Minibinder mutations against a transcription factor IIS-like protein

Target, transcription factor IIS-like protein: MAAFWLGTIKNMIDVKVICDACDKEIITESIVIQEERFADGLINAFFVCSSCGKKHHLLYHDDKTKELQAKIQACDDIHQKAKKKALVRKLKARLDQINNRV

Starting binder: NDDDLYLKFRIFAKLIRWSMLAQYKRQAREAGNLDDETVRRVDRRLKRAQNRILREYEASLMNIDDDAEKERTAARAVQRMKREFARIIARA

Co-folded model of the target and the binder:
């Protein structure tokens, strides 16, 4: 099962986080994004409050979005810009579909 | 790696929305005003603003080739999102 996002997500923004179950501050540098996979191929990206253990959902994605990410990563930024843009549109549309179901 | 930037931005947007909603709930509870329907209404407004800012961010990325500019655009979108969420919460 592929691990991704963990270290790089921590570095993008500094956000004060208060756990809504235990009211303790979660230091954003300590947030570890984890994944759990369901039988139907749905993947939940989440983190766990280090104080109380509550699981906090962040984003659903699936095997198709992972395939799209791999295709995007394989694109040459100079010679395949249009292909990369089309794949990013597909990725956005798929993520919107998955996350709007809730 | 810039191929991950859109997904990273989606994750950070959700984290910001979740965090600011949690702060609102705490403030409302301390004031004795916590109401589930109001919380859902506030979160719907936050979600609409998040989705609008995500759409604007995606449109901007389609026209930016420079990686440093992509990251600056993401940072500006994050700050815009924080300001919009604060405004929505203040009106609740």
């Amino acid at each position: 099962m592929a691990a991704f996002w963990l270290g790089t997500i921590k570095n993008m923004i500094d956000v004060k986080v208060i756990c809504d179950a235990c009211d303790k501050e979660i230091i954003t540098e300590s947030i570890v994004i984890q994944e759990e996979r369901f039988a139907d191929g749905l993947i939940n990206a989440f983190f766990v409050c280090s104080s109380c253990g509550k699981k906090h959902h962040l984003l659903y994605h699936d095997d198709k979005t992972k395939e799209l990410q791999a295709k995007i990563q394989a694109c040459d930024d100079i010679h395949q810009k249009a292909k990369k843009k089309a794949l990013v549109r597909k990725l956005k549309a798929r993520l919107d579909q998955i996350n709007n179901r809730v | 790696n810039d191929d991950d930037l859109y997904l990273k931005f989606r994750i950070f947007a959700k984290l910001i929305r979740w965090s600011m909603l949690a702060q609102y709930k705490r403030q409302a509870r301390e004031a004795g005003n916590l109401d589930d329907e109001t919380v859902r209404r506030v979160d719907r407004r936050l979600k609409r603003a998040q989705n609008r800012i995500l759409r604007e961010y995606e449109a901007s990325l389609m026209n930016i080739d420079d990686d440093a500019e992509k990251e600056r655009t993401a940072a500006r979108a994050v700050q815009r999102m924080k300001r919009e969420f604060a405004r929505i919460i203040a009106r609740a």

All structures and binding effects here were computed, and only experiments could confirm them.

In trial 1, the predicted binding call for Y6D and L7A was no change. In the binder's first helix, Tyr6 had lain against target Lys92 and Leu95, and Leu7 against Trp5, Leu91 and Leu95. Their smaller replacements only grazed the target, which suggested that bulk here was dispensable. The starting design remained the running best.

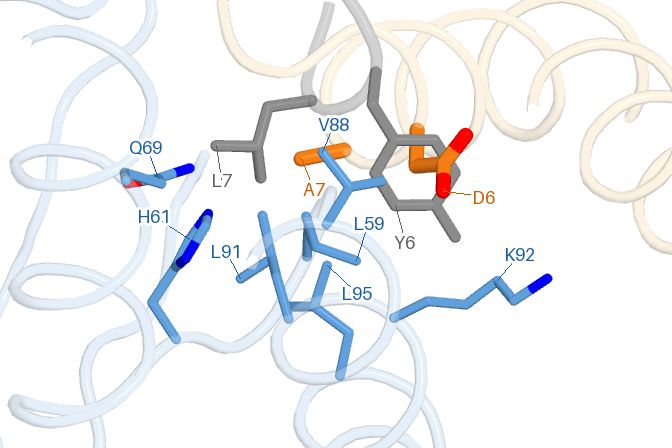
Y6D and L7A near target Leu91, Lys92 and Leu95, with old side chains gray, new ones orange and target residues blue. Dashes in these pictures mark polar contacts in a single prediction; the text follows the consensus of the predictions, so the two can differ.

Trial 2 tested A22L and M62R, and the predicted verdict was an impaired binder. Leu22, like the alanine, touched target Asp20. In the second helix, Arg62 lost methionine's contact with target Val88 and brought positive charge near Arg89, while binder Arg29 lost its salt bridge to target Asp23. Repulsion or crowding may have contributed, and both mutations were dropped.

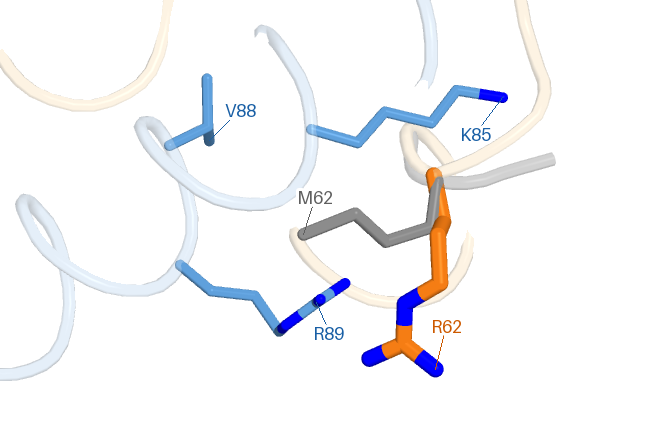
M62R beside target Lys85, Val88 and Arg89.

The Y6R and I16F variant of trial 3 was predicted to bind worse and was set aside. It could not be placed reliably, so its contacts were unknown. Arginine might have been repelled by target Lys92, and phenylalanine might have fitted poorly where binder Ile16 had met target Ile13 and Val15.

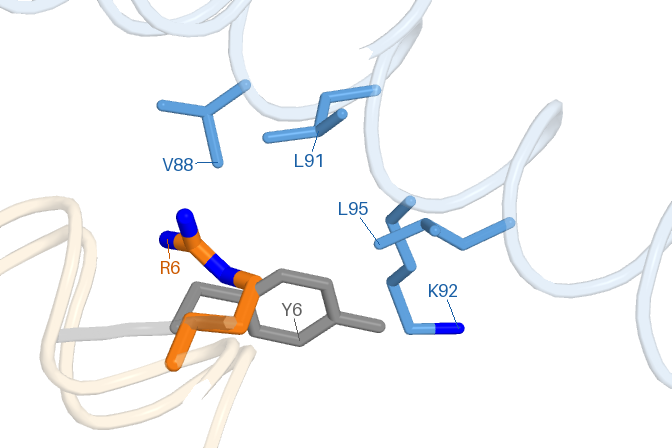
Y6R near target Leu91, Lys92 and Leu95.

With L15Q, I16M and E58Q included in trial 4, the binder was expected to fall far short of the running best. Its placement was again uncertain. Binder Leu15 had rested on target Phe47 and Leu58, a hydrophobic patch that would probably suit glutamine poorly. However, the discarded variant also altered Ile16 and gave up the salt bridge from binder Glu58 to target Lys92.

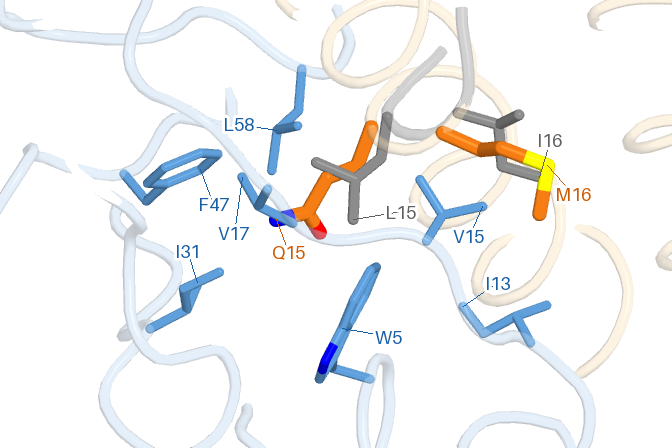
L15Q and I16M near target Ile13, Val15, Phe47 and Leu58.

Carrying W18Y, E58L and V78L, the trial 5 binder was improved in predicted binding and became the running best. Tyr18, in the first helix, kept tryptophan's contacts with target Asp20, Phe47 and His56 and added hydrogen bonds to His56 and the Asp20 backbone. Binder Leu58 traded the salt bridge for nonpolar contact with target Val88 and Lys92. Position 78, in the third helix, had no lasting contact before or after. The hydrogen bonds were a plausible benefit, but no mutation was tested alone.

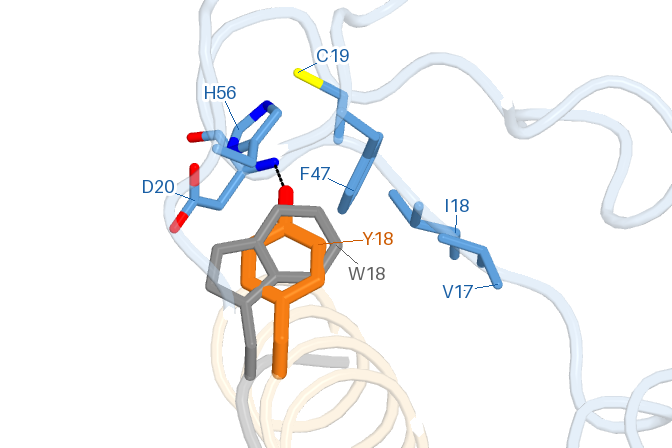
W18Y among target Val17, Asp20, Phe47 and His56.

In trial 6, the computed call for F9I and S19D was a loss, and neither was kept. Binder Ile9 brushed target Trp5, where phenylalanine had made no consistent contact. Asp19 lost serine's contact with target Val17, and the binder shifted. A charge may have been unwelcome beside that nonpolar side chain.

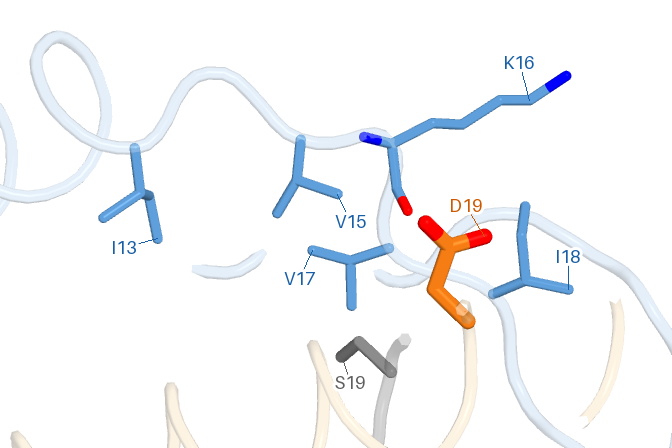
S19D near target Val15, Lys16 and Val17.

Trial 7 combined L5Q, K14L and Q79N, and the predicted verdict was an equivalent binder. Leu14 retained lysine's contact with target Leu58 and also reached Leu59, while binder positions 5 and 79 stayed largely clear of the target. The added hydrophobic contact brought no net gain, and the running best stood.

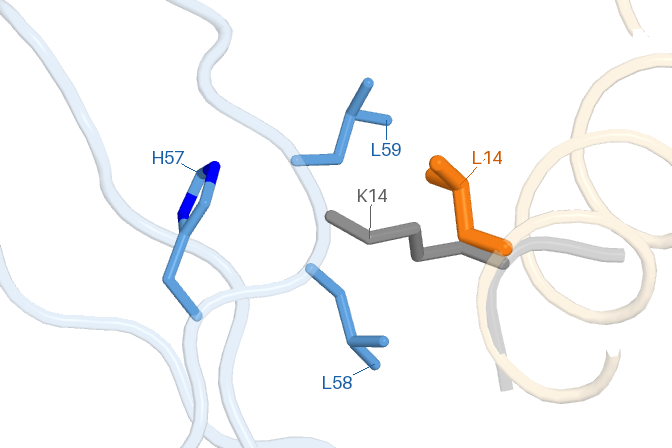
K14L beside target His57, Leu58 and Leu59.

The D2S and R29Q variant of trial 8 bound worse in the prediction and was dropped. Two salt bridges at opposite ends of the first helix disappeared, binder Asp2 to target Lys84 and binder Arg29 to target Asp23. Neither neutral replacement found a partner, so either loss could have mattered.

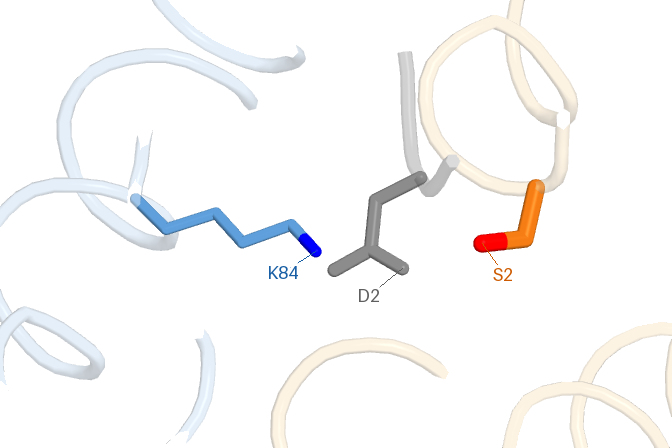
D2S with target Lys84.

With I16V, R29N and R72Y in trial 9, the binder was expected to underperform the running best, which stayed in place. Binder position 16 moved its contact from target Ile13 to Val15, and Tyr72 in the third helix newly reached target Met12. Asn29, shorter than arginine and uncharged, lost the bridge to target Asp23, a possible cause shared with trial 8.

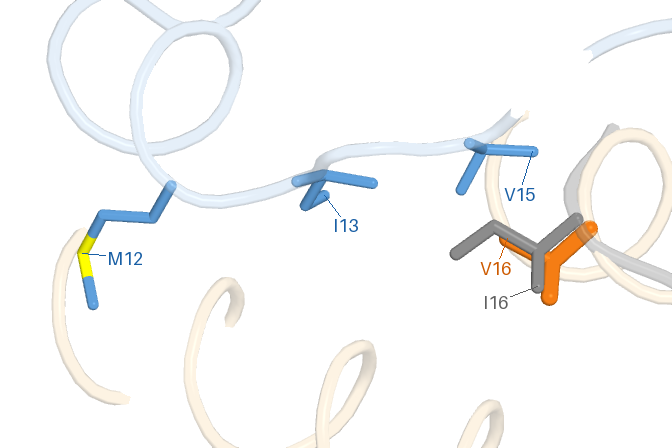
I16V near target Met12, Ile13 and Val15.

Carrying D2L and K14A, the trial 10 binder had improved predicted binding and took over as the running best. Leu2 gave up the bridge to target Lys84 without finding a stable replacement, and Ala14 still touched target Leu58. These contacts did not explain the gain. They did suggest that the Asp2 bridge was expendable, making Arg29 the likelier loss in trial 8.

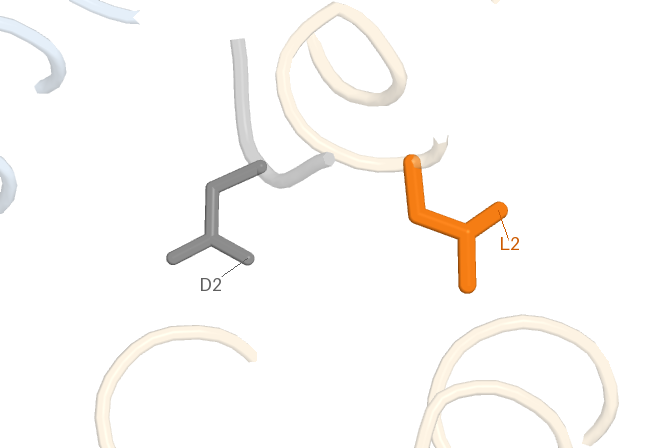
D2L, with the old binder laid onto the new pose and no target residue close enough to draw.

In trial 11, the predicted call for Y6Q, L7P and R10Y was a large loss. Binder Gln6 met target Val88 instead of Leu91, Lys92 and Leu95, and Pro7 lost leucine's contact with Leu95. Tyr10 lay against target Leu59, Lys92 and Leu95 but could not replace arginine's salt bridge to Asp96. Since positions 6 and 7 had tolerated change earlier, the missing bridge and a helix-disrupting proline were the main suspects. All three mutations were discarded.

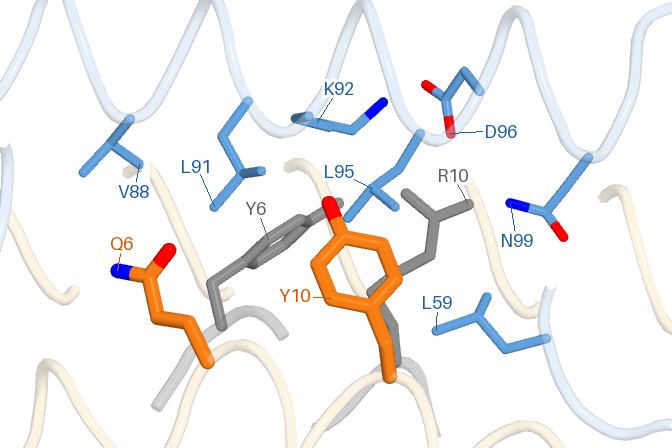
R10Y and Y6Q near target Lys92, Leu95 and Asp96.

Trial 12 paired S19V with the reversion L58E, and the computed verdict was an equivalent binder. Val19 exchanged serine's hydrogen bond to the target Lys16 backbone for contact with Ile13, while still touching Val17. Binder Glu58 lay against target Lys92 as leucine had. Neither position appeared to demand one particular residue, and the running best was retained.

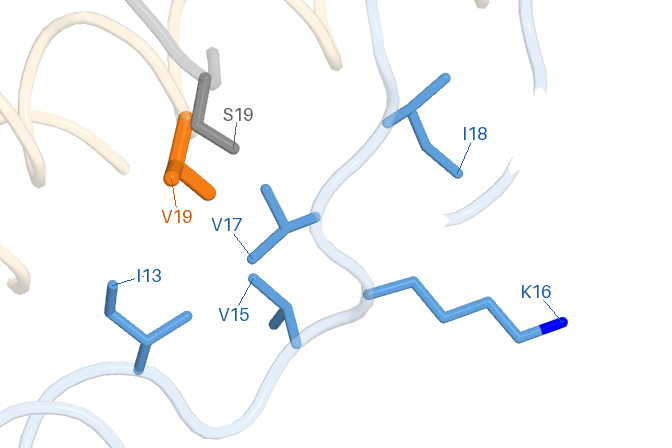
S19V near target Ile13, Lys16 and Val17.

The F12M and Y18Q variant of trial 13 was predicted to bind about as well as the running best and was not adopted. Of phenylalanine's target partners, Trp5, Leu6, Ile9 and Val15, binder Met12 kept only Ile9. Gln18 replaced tyrosine's whole network with a hydrogen bond to the target His57 backbone. The contacts did not explain this tolerance, which cautioned against crediting Tyr18 alone for trial 5.

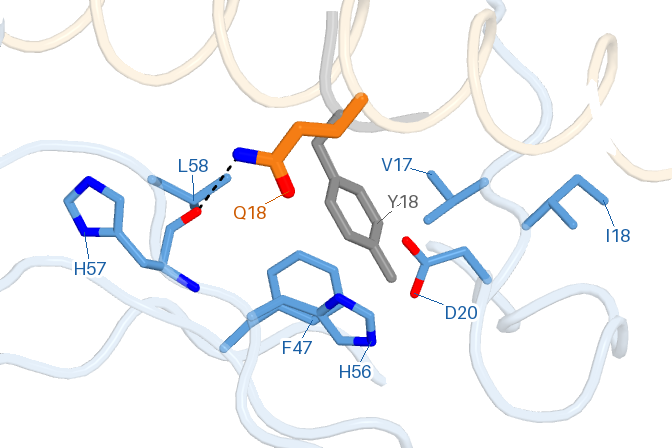
Y18Q near target Asp20, Phe47, His56 and His57.

With D3A and N51R included in trial 14, the binder was expected to outbind the running best by a wide margin, and it replaced that design. Ala3 touched target Gln69 and Ile72, where aspartate had touched Ile72 and Gln73. In the second helix, Asn51 had hydrogen-bonded to target Arg101. Arg51 instead bonded to the Asn100 backbone and lay along Arg101 and Val102, despite the like charge. Both removing a charge beside Ile72 and engaging the target's C-terminal end may have helped.

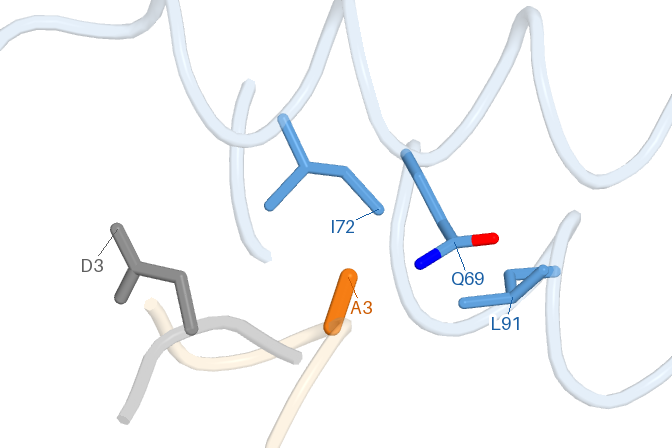
D3A near target Gln69, Ile72 and Leu91, with the old binder laid onto the new pose.

Carrying I11L and A22V, the trial 15 binder was greatly impaired in predicted binding and was dropped. No reliable arrangement of the complex emerged. Binder Ile11 had nestled among target Trp5, Ile33, Leu58 and Leu59, where leucine's different branching might have fitted badly. Valine, bulkier than alanine and less suited to a helix, might also have crowded target Asp20.

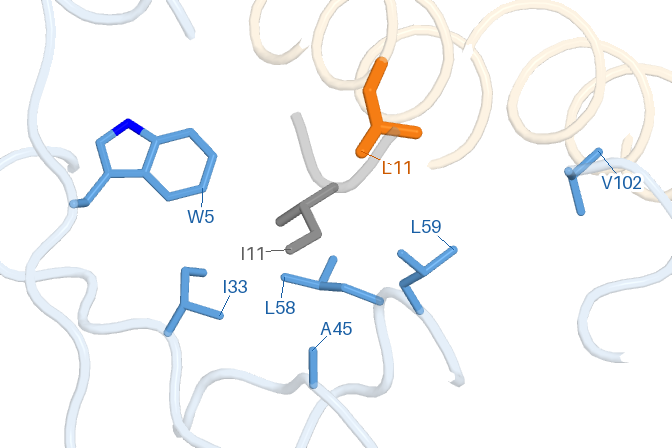
I11L near target Trp5, Ile33, Leu58 and Leu59, with the variant laid onto the earlier design's pose.

In trial 16, the computed call for N1S, A22R and K47R was a large loss, so none was kept. Binder Ser1 lost asparagine's contact with target Gln73, while Arg47 still touched target Val102. Arg22 met target Asp20 without forming a salt bridge, and binder Lys25 no longer lay against that aspartate. Limited room at position 22 would also fit the earlier leucine and valine results.

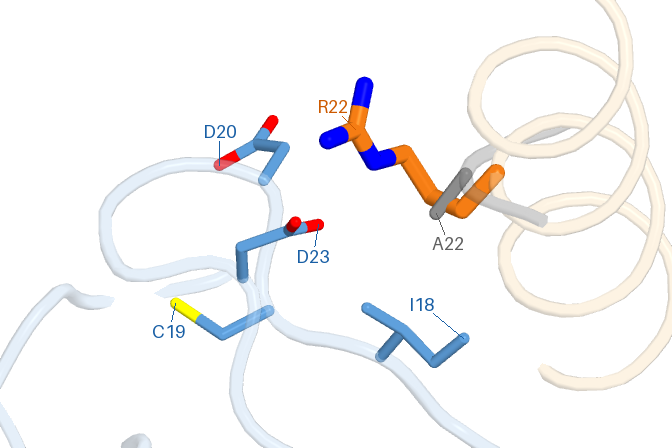
A22R near target Ile18, Asp20 and Asp23.

Trial 17 tested F12L, R26L and D65R, and the predicted verdict was an equivalent binder. Leu12 touched target Thr8 and Ile9 instead of Trp5 and Ile9. Leu26 stayed beside target Asp23 but lost arginine's backbone hydrogen bond and its Ile18 contact. In a binder loop, Arg65 gave up the salt bridge to target Lys81. These interactions seemed dispensable, and the running best was unchanged.

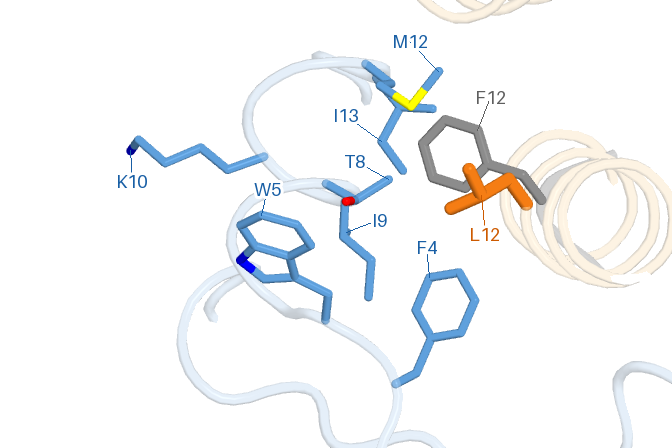
F12L near target Trp5, Thr8 and Ile9.

The L2V, A22V and R29Q variant of trial 18 was predicted to bind far worse and was discarded. The binder shifted, and the three positions lost their respective contacts with target Val88, Asp20 and Asp23. Enlarging Ala22 and removing Arg29 had each accompanied earlier losses, so disruption at this acidic loop was a plausible cause.

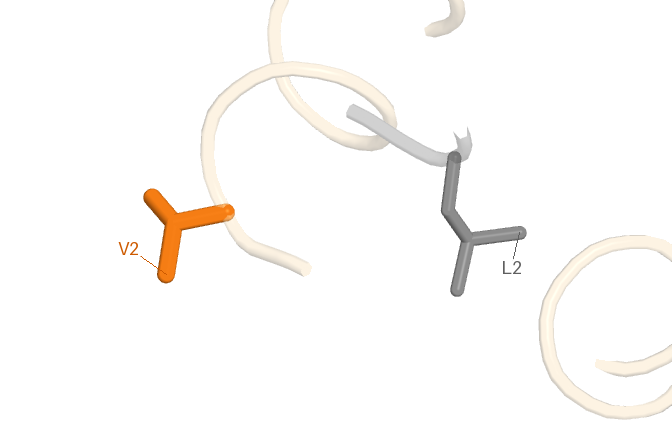
L2V, with the old binder laid onto the new pose and no target residue near enough to show.

With F12L, I16V and K47R in trial 19, the binder was expected to trail the running best, and the mutations were dropped. Binder Leu12 only skimmed target Ile9, Val16 lost isoleucine's light contact with Ile13 and Val15, and Arg47 loosened against Val102. Because F12L had been tolerated in trial 17, the other two mutations were the likelier causes.

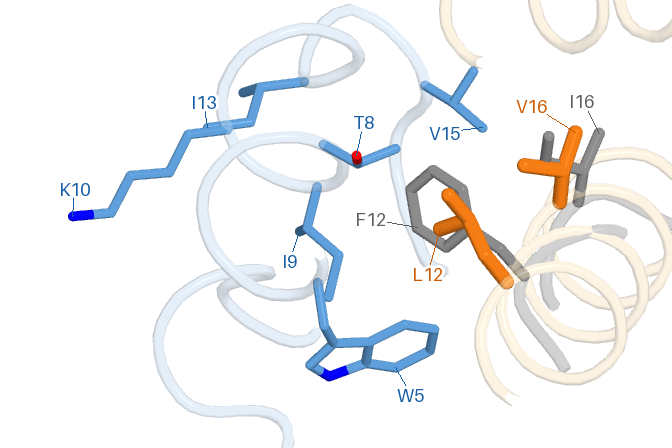
F12L and I16V near target Trp5, Ile9, Ile13 and Val15.

The best design overall came from trial 14 and carried D2L, D3A, K14A, W18Y, N51R, E58L and V78L. It was predicted to bind far better than the starting design, with a confidently modelled interface.

Final binder: NLADLYLKFRIFAALIRYSMLAQYKRQAREAGNLDDETVRRVDRRLKRAQRRILREYLASLMNIDDDAEKERTAARALQRMKREFARIIARA

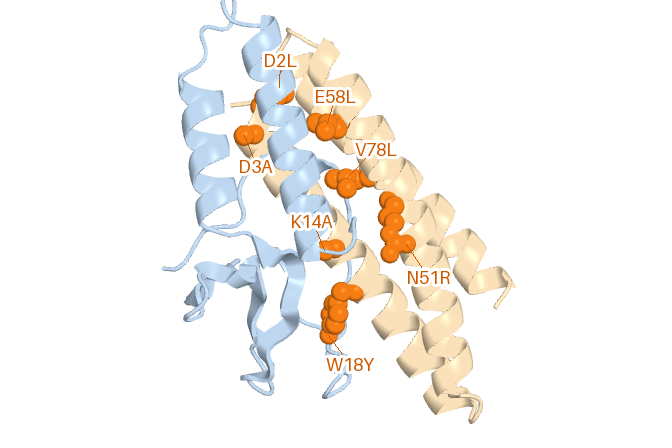
The final complex, with the target pale blue, the binder pale orange and side chains that differ from the start as orange spheres.

Since mutations always came in groups, the preferences at single positions remained inferences. The predictions favored a hydrophobic first-helix face, with binder Ile11 and Leu15 covering the target patch around Trp5, Phe47, Leu58 and Leu59, and Ile16 retained nearby. At the target's acidic loop, they favored a small Ala22 and a positive Lys25 beside Asp20, with Arg29 bridging to Asp23. Binder Arg10 supplied another salt bridge, to target Asp96. The largest predicted gain paired a small, uncharged Ala3 near target Ile72 with a long Arg51 reaching the target's C-terminal end.

Binder Tyr18 hydrogen-bonded to target Asp20 and His56, although glutamine was tolerated, and positions 12, 14 and 58 also accepted alternatives. The predictions argued against enlarging Ala22, replacing Ile16, removing Arg10 or Arg29, or putting proline in the first helix. More tentatively, they disfavored leucine at binder position 11, a polar residue at 15, aspartate at 19 and arginine at 6, 47 or 62.